# Swaps in a minibinder against HypA

The target is the hydrogenase maturation factor HypA from Sutterellaceae.

Target sequence: MHELSIAEGIIDIVERTARANNVRRVKRVEAAVGELAAVDPAALFFAWESVRKGGPADAAELVLTPVPGAAWCHTCAETVPLHRYGDPCPKCGGYQMTATGGDELKVTGIVEALDEEANEPAEPDGKSESADGLP

Starting binder, the first baseline: GPSPWDTPPNGGRQSRALFERILRALDEMLAEARAAGNPARTRATEDLIVEAKRMRREWEAEQRAQQ

A model of the two together, with the target as the first chain:
């Protein structure tokens, strides 16, 4: 499934970025998704539920910003909307076009959950479970 | 200008640990869907498990080819 691969890539970027910036909890991830990327948002949100678990973005919502598809029509010498690869130019009906926008698939923002971060002390709880470890 | 946020999602940070974490999460989601008696969610989760295993095999094959 295309959407699981996308979600896996998003969580990889988010977790690398969180680690690099000492972010312990992420509450929201923002991503630009181009119309030409052919992503089903419901399928992506479902895949997101699995990939986010067990890391700093475990409870993070995924917010998608659509980016309209666009192409340069060589016959018309102008930019036209393109909703799917293979669609004709809406002005001339031709196919001499080069996509110029709308295939984006990138993380555009990560929002930290500050209140939750303040409640995670670095104290090891393992010492209390192994209290009989005294020599 | 370009930023770390413009990096394609398939950067070289995929790992066996990440795939195992995803598969564990999917197993938990599958158990929850079955307990809730939700057949559509059960099937969708089973499909994700199949896909996650396929992605892991492809990643493993890529690691061997880079040897």

All structures here are computed, and every verdict on binding is a prediction from a modeled interface, not a measurement.

1. What does Arg13→Ala + Met29→Asn + Glu51→Tyr do to the binder? Predicted binding is far weaker, and the model cannot place the mutant reliably. Loop residue Arg13 has no steady partner, but Met29 in helix 1 lies against target Phe46, Glu49, Ser50 and Lys53, and Glu51 in helix 2 hydrogen-bonds to the backbone of target Met1. A shorter, polar Asn may cover Met29's patch poorly.

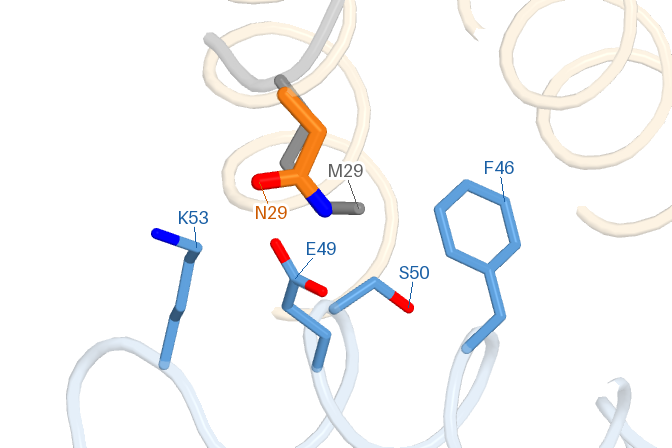
Met29→Asn overlaid on the baseline pose near target Phe46, Glu49, Ser50 and Lys53, with the old side chain gray, the new orange and target residues blue. Only one of the repeated predictions is pictured each time, with dashes for its possible hydrogen bonds; the text goes by what most predictions agree on, which may be fewer bonds.

2. How does Arg41→Tyr + Glu51→Met + Met55→Ser, all in helix 2, fare? It comes out far behind in the prediction, with no dependable pose. Tyr cannot reproduce Arg41's salt bridge to target Glu49, Met lacks Glu51's hydrogen-bonding carboxylate, and Ser is probably too short to replace Met55 against target Leu4, Ser5 and Glu8.

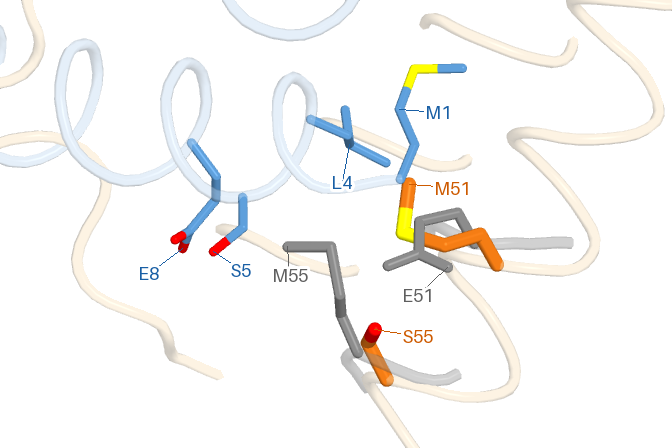
Glu51→Met + Met55→Ser overlaid near target Met1, Leu4, Ser5 and Glu8.

3. What about Pro9→Trp + Thr45→Met + Met55→Tyr? The mutant is expected to be a much weaker binder, and its placement is uncertain. Pro9 in the loop has no lasting contact, while Thr45 in helix 2 only grazes target Phe46. All three replacements are larger, so crowding is possible.

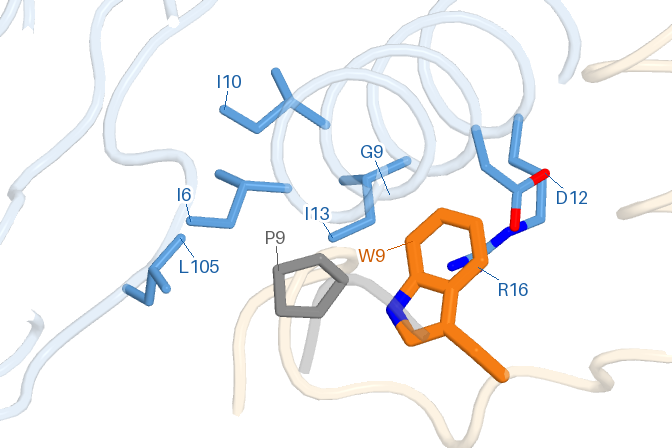
Pro9→Trp overlaid near target Ile6, Gly9, Ile10 and Ile13.

4. What follows from Ala44→Met + Glu51→Gln in helix 2? The pair is predicted to destabilize the complex greatly, leaving no trustworthy pose. Ala44 rests on target Phe46, and Glu51 sits by the target's first residue. Gln keeps Glu's shape without its charge, which may matter near the amino terminus, but the bulkier Met could equally be responsible.

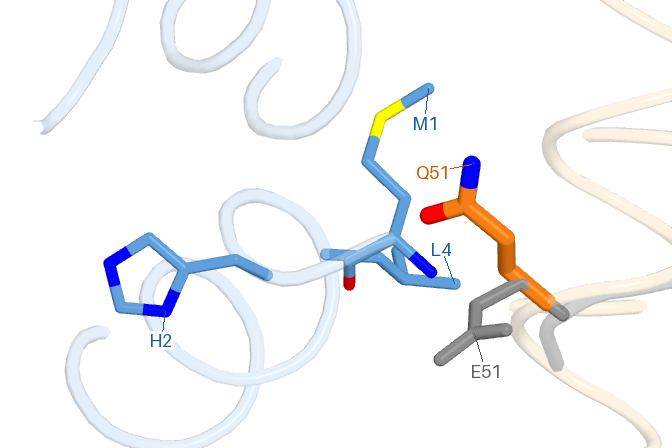
Glu51→Gln overlaid near target Met1, His2 and Leu4.

5. How does Ala25→Gly + Ala44→Gln + Ala52→Glu compare? It comes out ahead in the prediction and becomes the baseline. In helix 1, Gly25 gives up Ala's packing on target Ser50 and only brushes Lys53. Gln44 stays on target Phe46, while Glu52 in helix 2 brings a negative charge close to target Glu8. Binder Ile22 takes over from Leu18 against that glutamate. These contacts do not explain the gain.

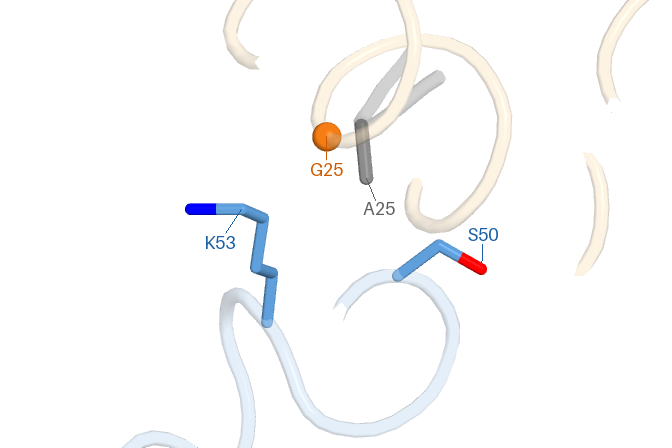
Ala25→Gly beside target Ser50 and Lys53.

6. What happens with Glu51→Arg + Glu52→Asn + Met55→Val? Predicted binding is much weaker, and no clear pose emerges. Asn removes the like-charge pairing with target Glu8, but Arg reverses the charge beside target Met1, and the short, branched Val may not reach target Leu4 and Ser5 as Met55 does.

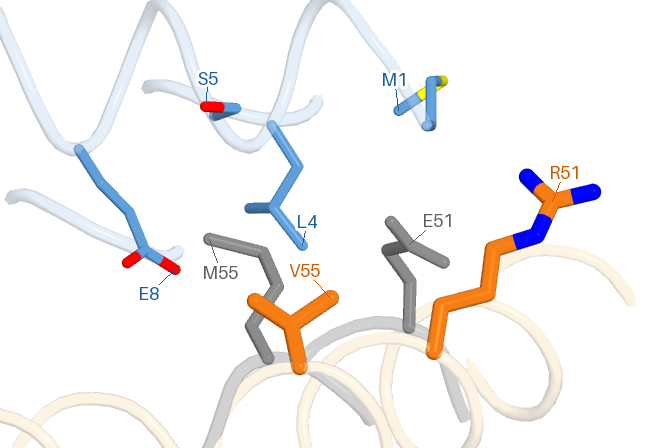
Glu51→Arg + Met55→Val overlaid near target Met1, Leu4, Ser5 and Glu8.

7. Where does Trp5→Phe + Arg21→Gly land? Far behind in the prediction, without a credible pose. Trp5 in the loop lies on target Leu105 in this baseline. Arg21 in helix 1 forms a salt bridge with target Glu15 and hydrogen bonds to the backbone of Val51 and Lys53. Gly can supply none of these, a plausible cause, although the smaller ring may also contribute.

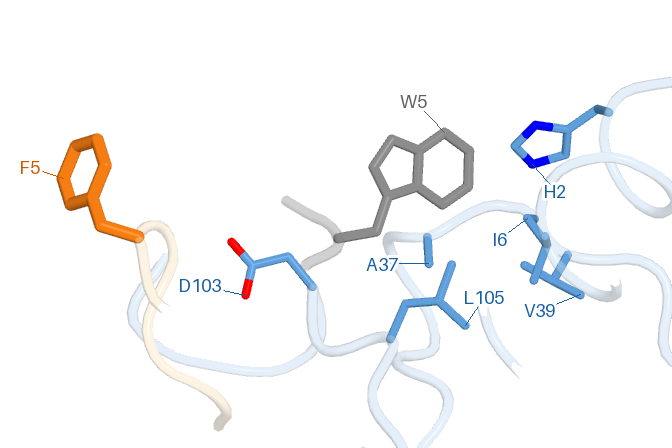
Trp5→Phe overlaid near target Ile6, Asp103 and Leu105.

8. And Pro4→Val + Arg13→Gln + Arg21→Ile? A much weaker binder is expected, and the model settles on no pose. Pro4 in the loop skims target Asp103 to Leu105. Arg13 now bonds through its backbone to target Asp12 and sits near the like-charged Arg16. Gln would ease that repulsion, but Ile has no polar group to replace Arg21's bonds.

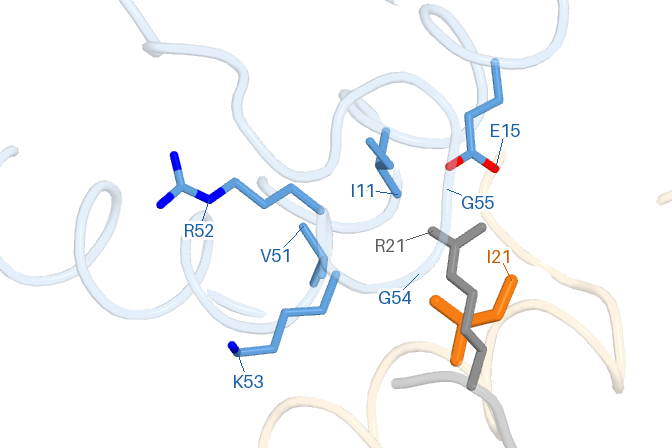
Arg21→Ile overlaid near target Glu15, Val51 and Lys53.

9. What is the effect of Pro4→Lys + Asp6→Glu + Arg21→Asp? These swaps are predicted to destabilize the complex severely, and the pose is unresolved. The two loop positions make only glancing contacts, Asp6 with target Leu105 and Lys106. The likelier culprit is Asp21, which would offer a negative charge to target Glu15.

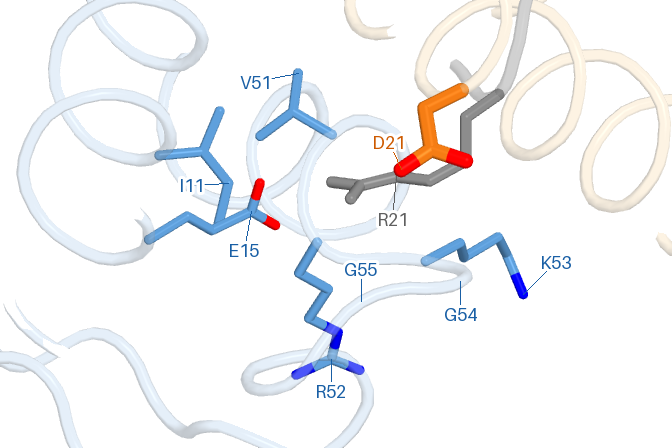
Arg21→Asp overlaid near target Glu15, Val51 and Lys53.

10. How does Pro4→Val + Glu52→Leu turn out? It falls far behind in the prediction and cannot be placed with confidence. Pro4 hardly meets the target, and Leu removes a charge beside target Glu8, so the old contacts offer no explanation. Losing proline's rigidity might unsettle the loop.

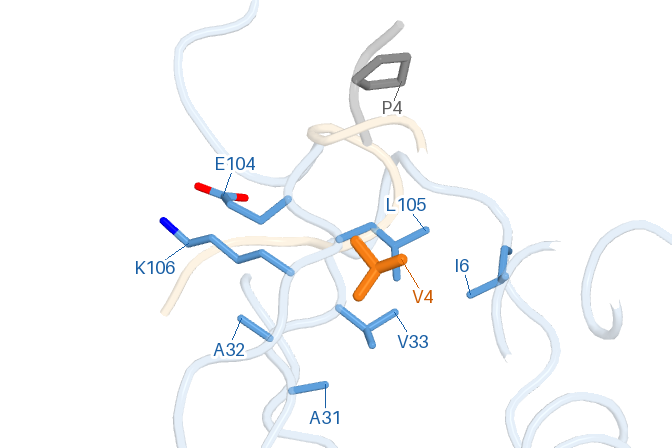
Pro4→Val overlaid near target Glu104, Leu105 and Lys106.

11. What does Thr7→Ile + Leu18→Lys bring? Predicted binding is far stronger, and this mutant becomes the baseline. In the loop, Thr7 only grazes the target, whereas Ile7 nestles among target Ile6, Gly9, Ile10, Leu105, Lys106 and Val107 and forms a backbone hydrogen bond with Leu105. In helix 1, Leu18 merely brushes target Glu15, whereas Lys18 forms a salt bridge with Asp12 and bonds to the backbone of Glu8. Binder Gly11 and Gln14 add hydrogen bonds to target Ser5 and Glu8, respectively. A nonpolar side chain seems to suit the largely hydrophobic groove and a positive one the acidic helix face, though neither swap is tested alone.

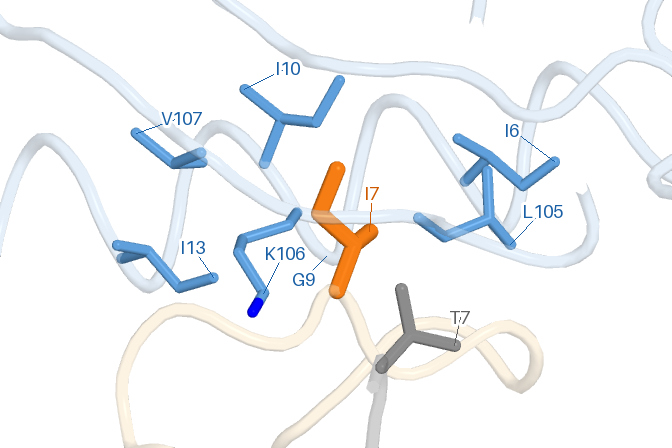
Thr7→Ile among target Ile6, Gly9, Ile10, Leu105, Lys106 and Val107.

12. What comes of Arg21→Pro + Gln44→Tyr + Thr45→Ile? The mutant is expected to bind far more weakly, and its pose is unreliable. Pro forfeits Arg21's bonds to target Glu15 and Val51 and may distort helix 1. The other two swaps add bulk beside target Phe46, with unknown individual effects.

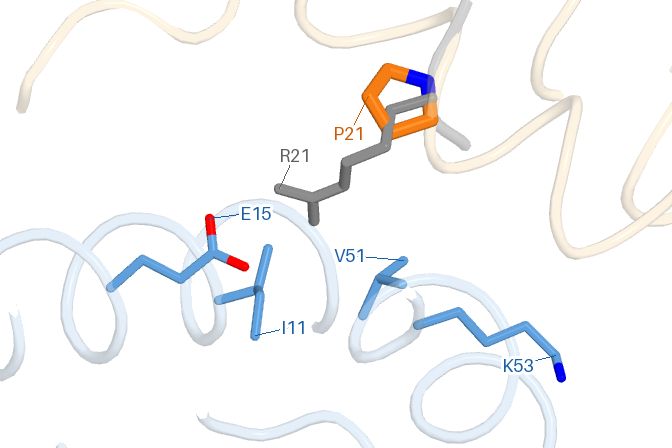
Arg21→Pro overlaid near target Glu15, Val51 and Lys53.

13. How does the loop pair Trp5→Ile + Gly12→Lys perform? It comes out behind in the prediction. In this baseline Trp5 covers target Ile13, Thr17 and Val107. Ile keeps the backbone bond to Val107 but packs only on Ile13, probably because it is smaller. Lys12, like Gly12, makes little contact, and binder Gly11, Arg13 and Gln14 lose their hydrogen bonds to the target, suggesting a shifted loop.

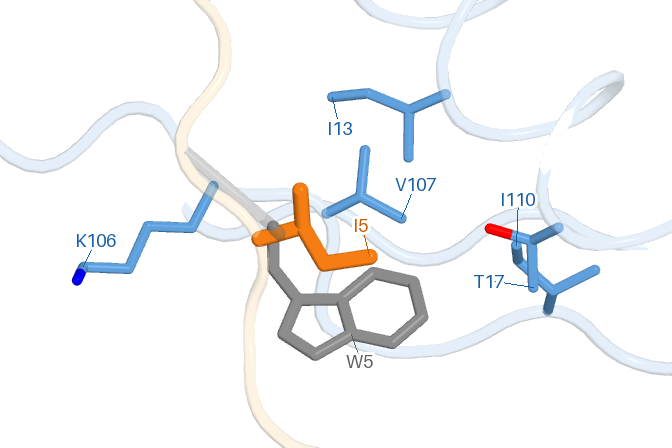
Trp5→Ile near target Ile13, Thr17 and Val107.

14. What does Arg41→Ala + Glu52→Arg yield? Predicted binding is much weaker. Arg52 packs on target Leu4 and turns the repulsion with Glu8 into a salt bridge. However, Ala41 loses the bridge to target Glu49 and most of the contact with Phe46, and binder Gly11, Arg13 and Lys18 lose hydrogen bonds. These losses apparently outweigh the new contacts.

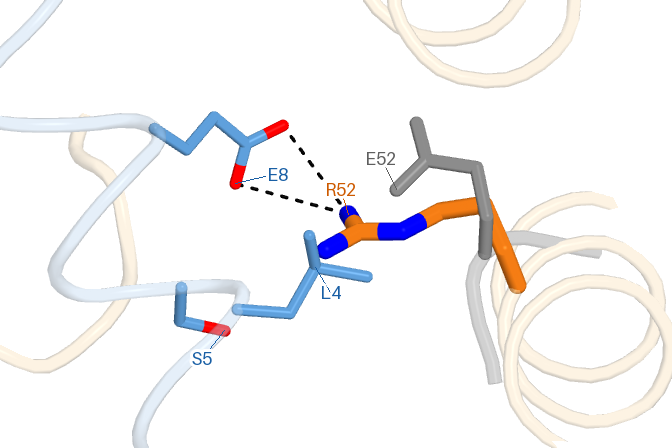
Glu52→Arg near target Leu4, Ser5 and Glu8.

15. What about Trp5→His + Gly12→Ile + Arg41→His? The trio is predicted to destabilize the complex greatly. His5 keeps the backbone bond to target Val107 but none of Trp's packing, and His41 stays on target Phe46 without bridging to Glu49. Ile12 gains contact with target Gly9, yet the neighboring binder residues Gly11 and Arg13 again lose their hydrogen bonds.

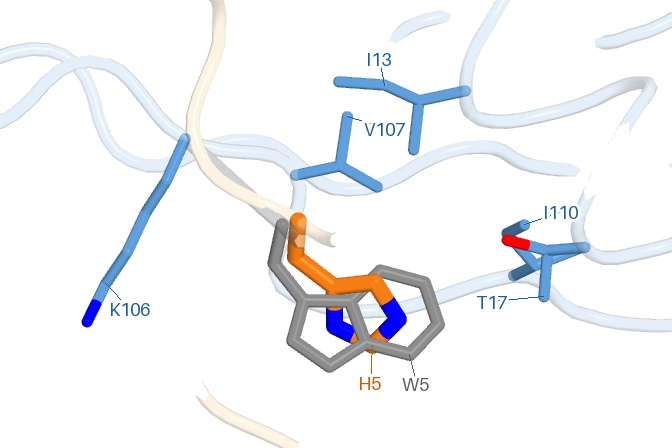
Trp5→His near target Ile13, Thr17 and Val107.

16. Where does Trp5→Asp + Gly12→Arg stand? It is expected to be a far weaker binder. Asp5 retains only the backbone bond to target Val107, and a small, charged side chain is likely a poor match for this mostly nonpolar surface. Arg12 finds no lasting partner, and the bonds from binder Gly11 and Arg13 disappear.

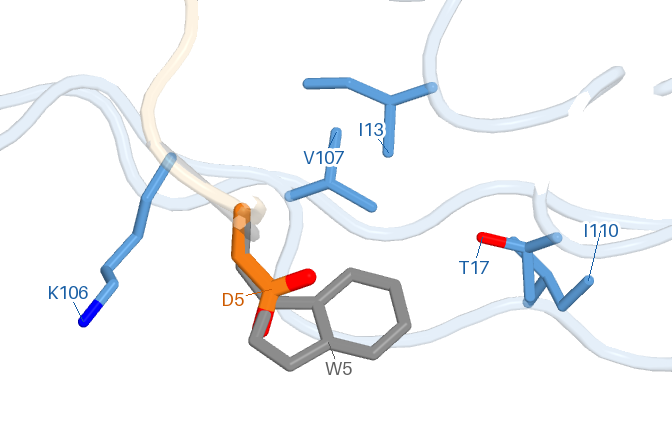
Trp5→Asp near target Ile13, Thr17 and Val107.

17. What results from Gly12→Thr + Gln14→Gly + Glu52→Arg? The mutant comes out far behind in the prediction. Thr12 gains a hydrogen bond to target Asp12, and Arg52 again bridges to target Glu8. But Gly14 drops the loop's bond to Glu8, and binder Gly11, Arg13 and Lys18 lose hydrogen bonds too. Both Arg52 mutants show those three losses, so the arginine may itself disturb the fit.

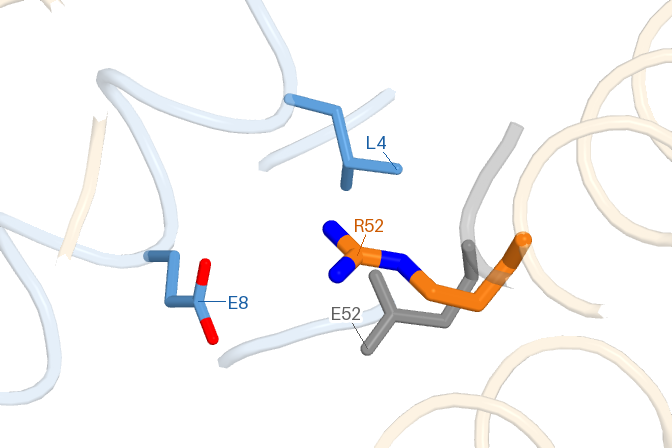
Glu52→Arg near target Leu4 and Glu8.

The best design is mutant 11, which carries Thr7→Ile + Leu18→Lys + Ala25→Gly + Ala44→Gln + Ala52→Glu. Its modeled pose is confident, and its predicted binding is far stronger than the starting binder's.

Final binder: GPSPWDIPPNGGRQSRAKFERILRGLDEMLAEARAAGNPARTRQTEDLIVEEKRMRREWEAEQRAQQ

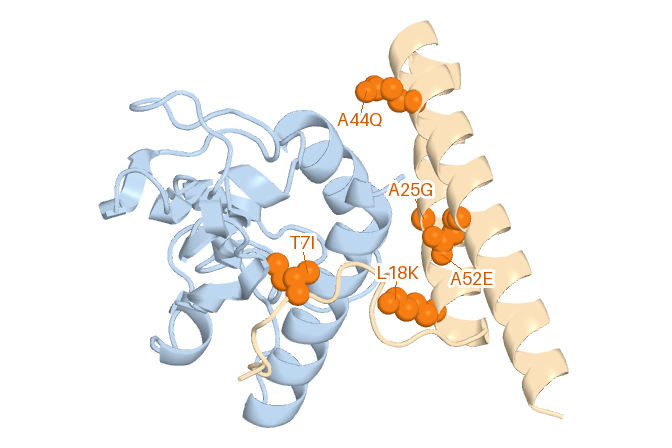
The final complex, with the target pale blue, the binder pale orange and side chains that differ from the start as orange spheres.

What does this target want from a binder? The predictions favor large nonpolar side chains in the loop: Trp5 over target Ile13, Thr17 and Val107, and Ile7 between the target's first helix and the strand at Leu105 to Val107. They favor positive side chains facing its acids, with Lys18 at Asp12, Arg21 at Glu15 and Arg41 at Glu49. Binder Met29, Gln44 and Leu48 cover target Phe46, while Leu48 and Glu51 meet target Leu4.

The predictions argue against shrinking Trp5 or replacing Arg21, Arg41 or Glu51. They also favor keeping Gly12, since every mutant that replaces it loses the neighboring loop hydrogen bonds. An added salt bridge, as with Arg52, is no guarantee of a predicted gain when other bonds are lost. Because every mutant combines swaps, these preferences are inferred from patterns, and no single swap's effect is established.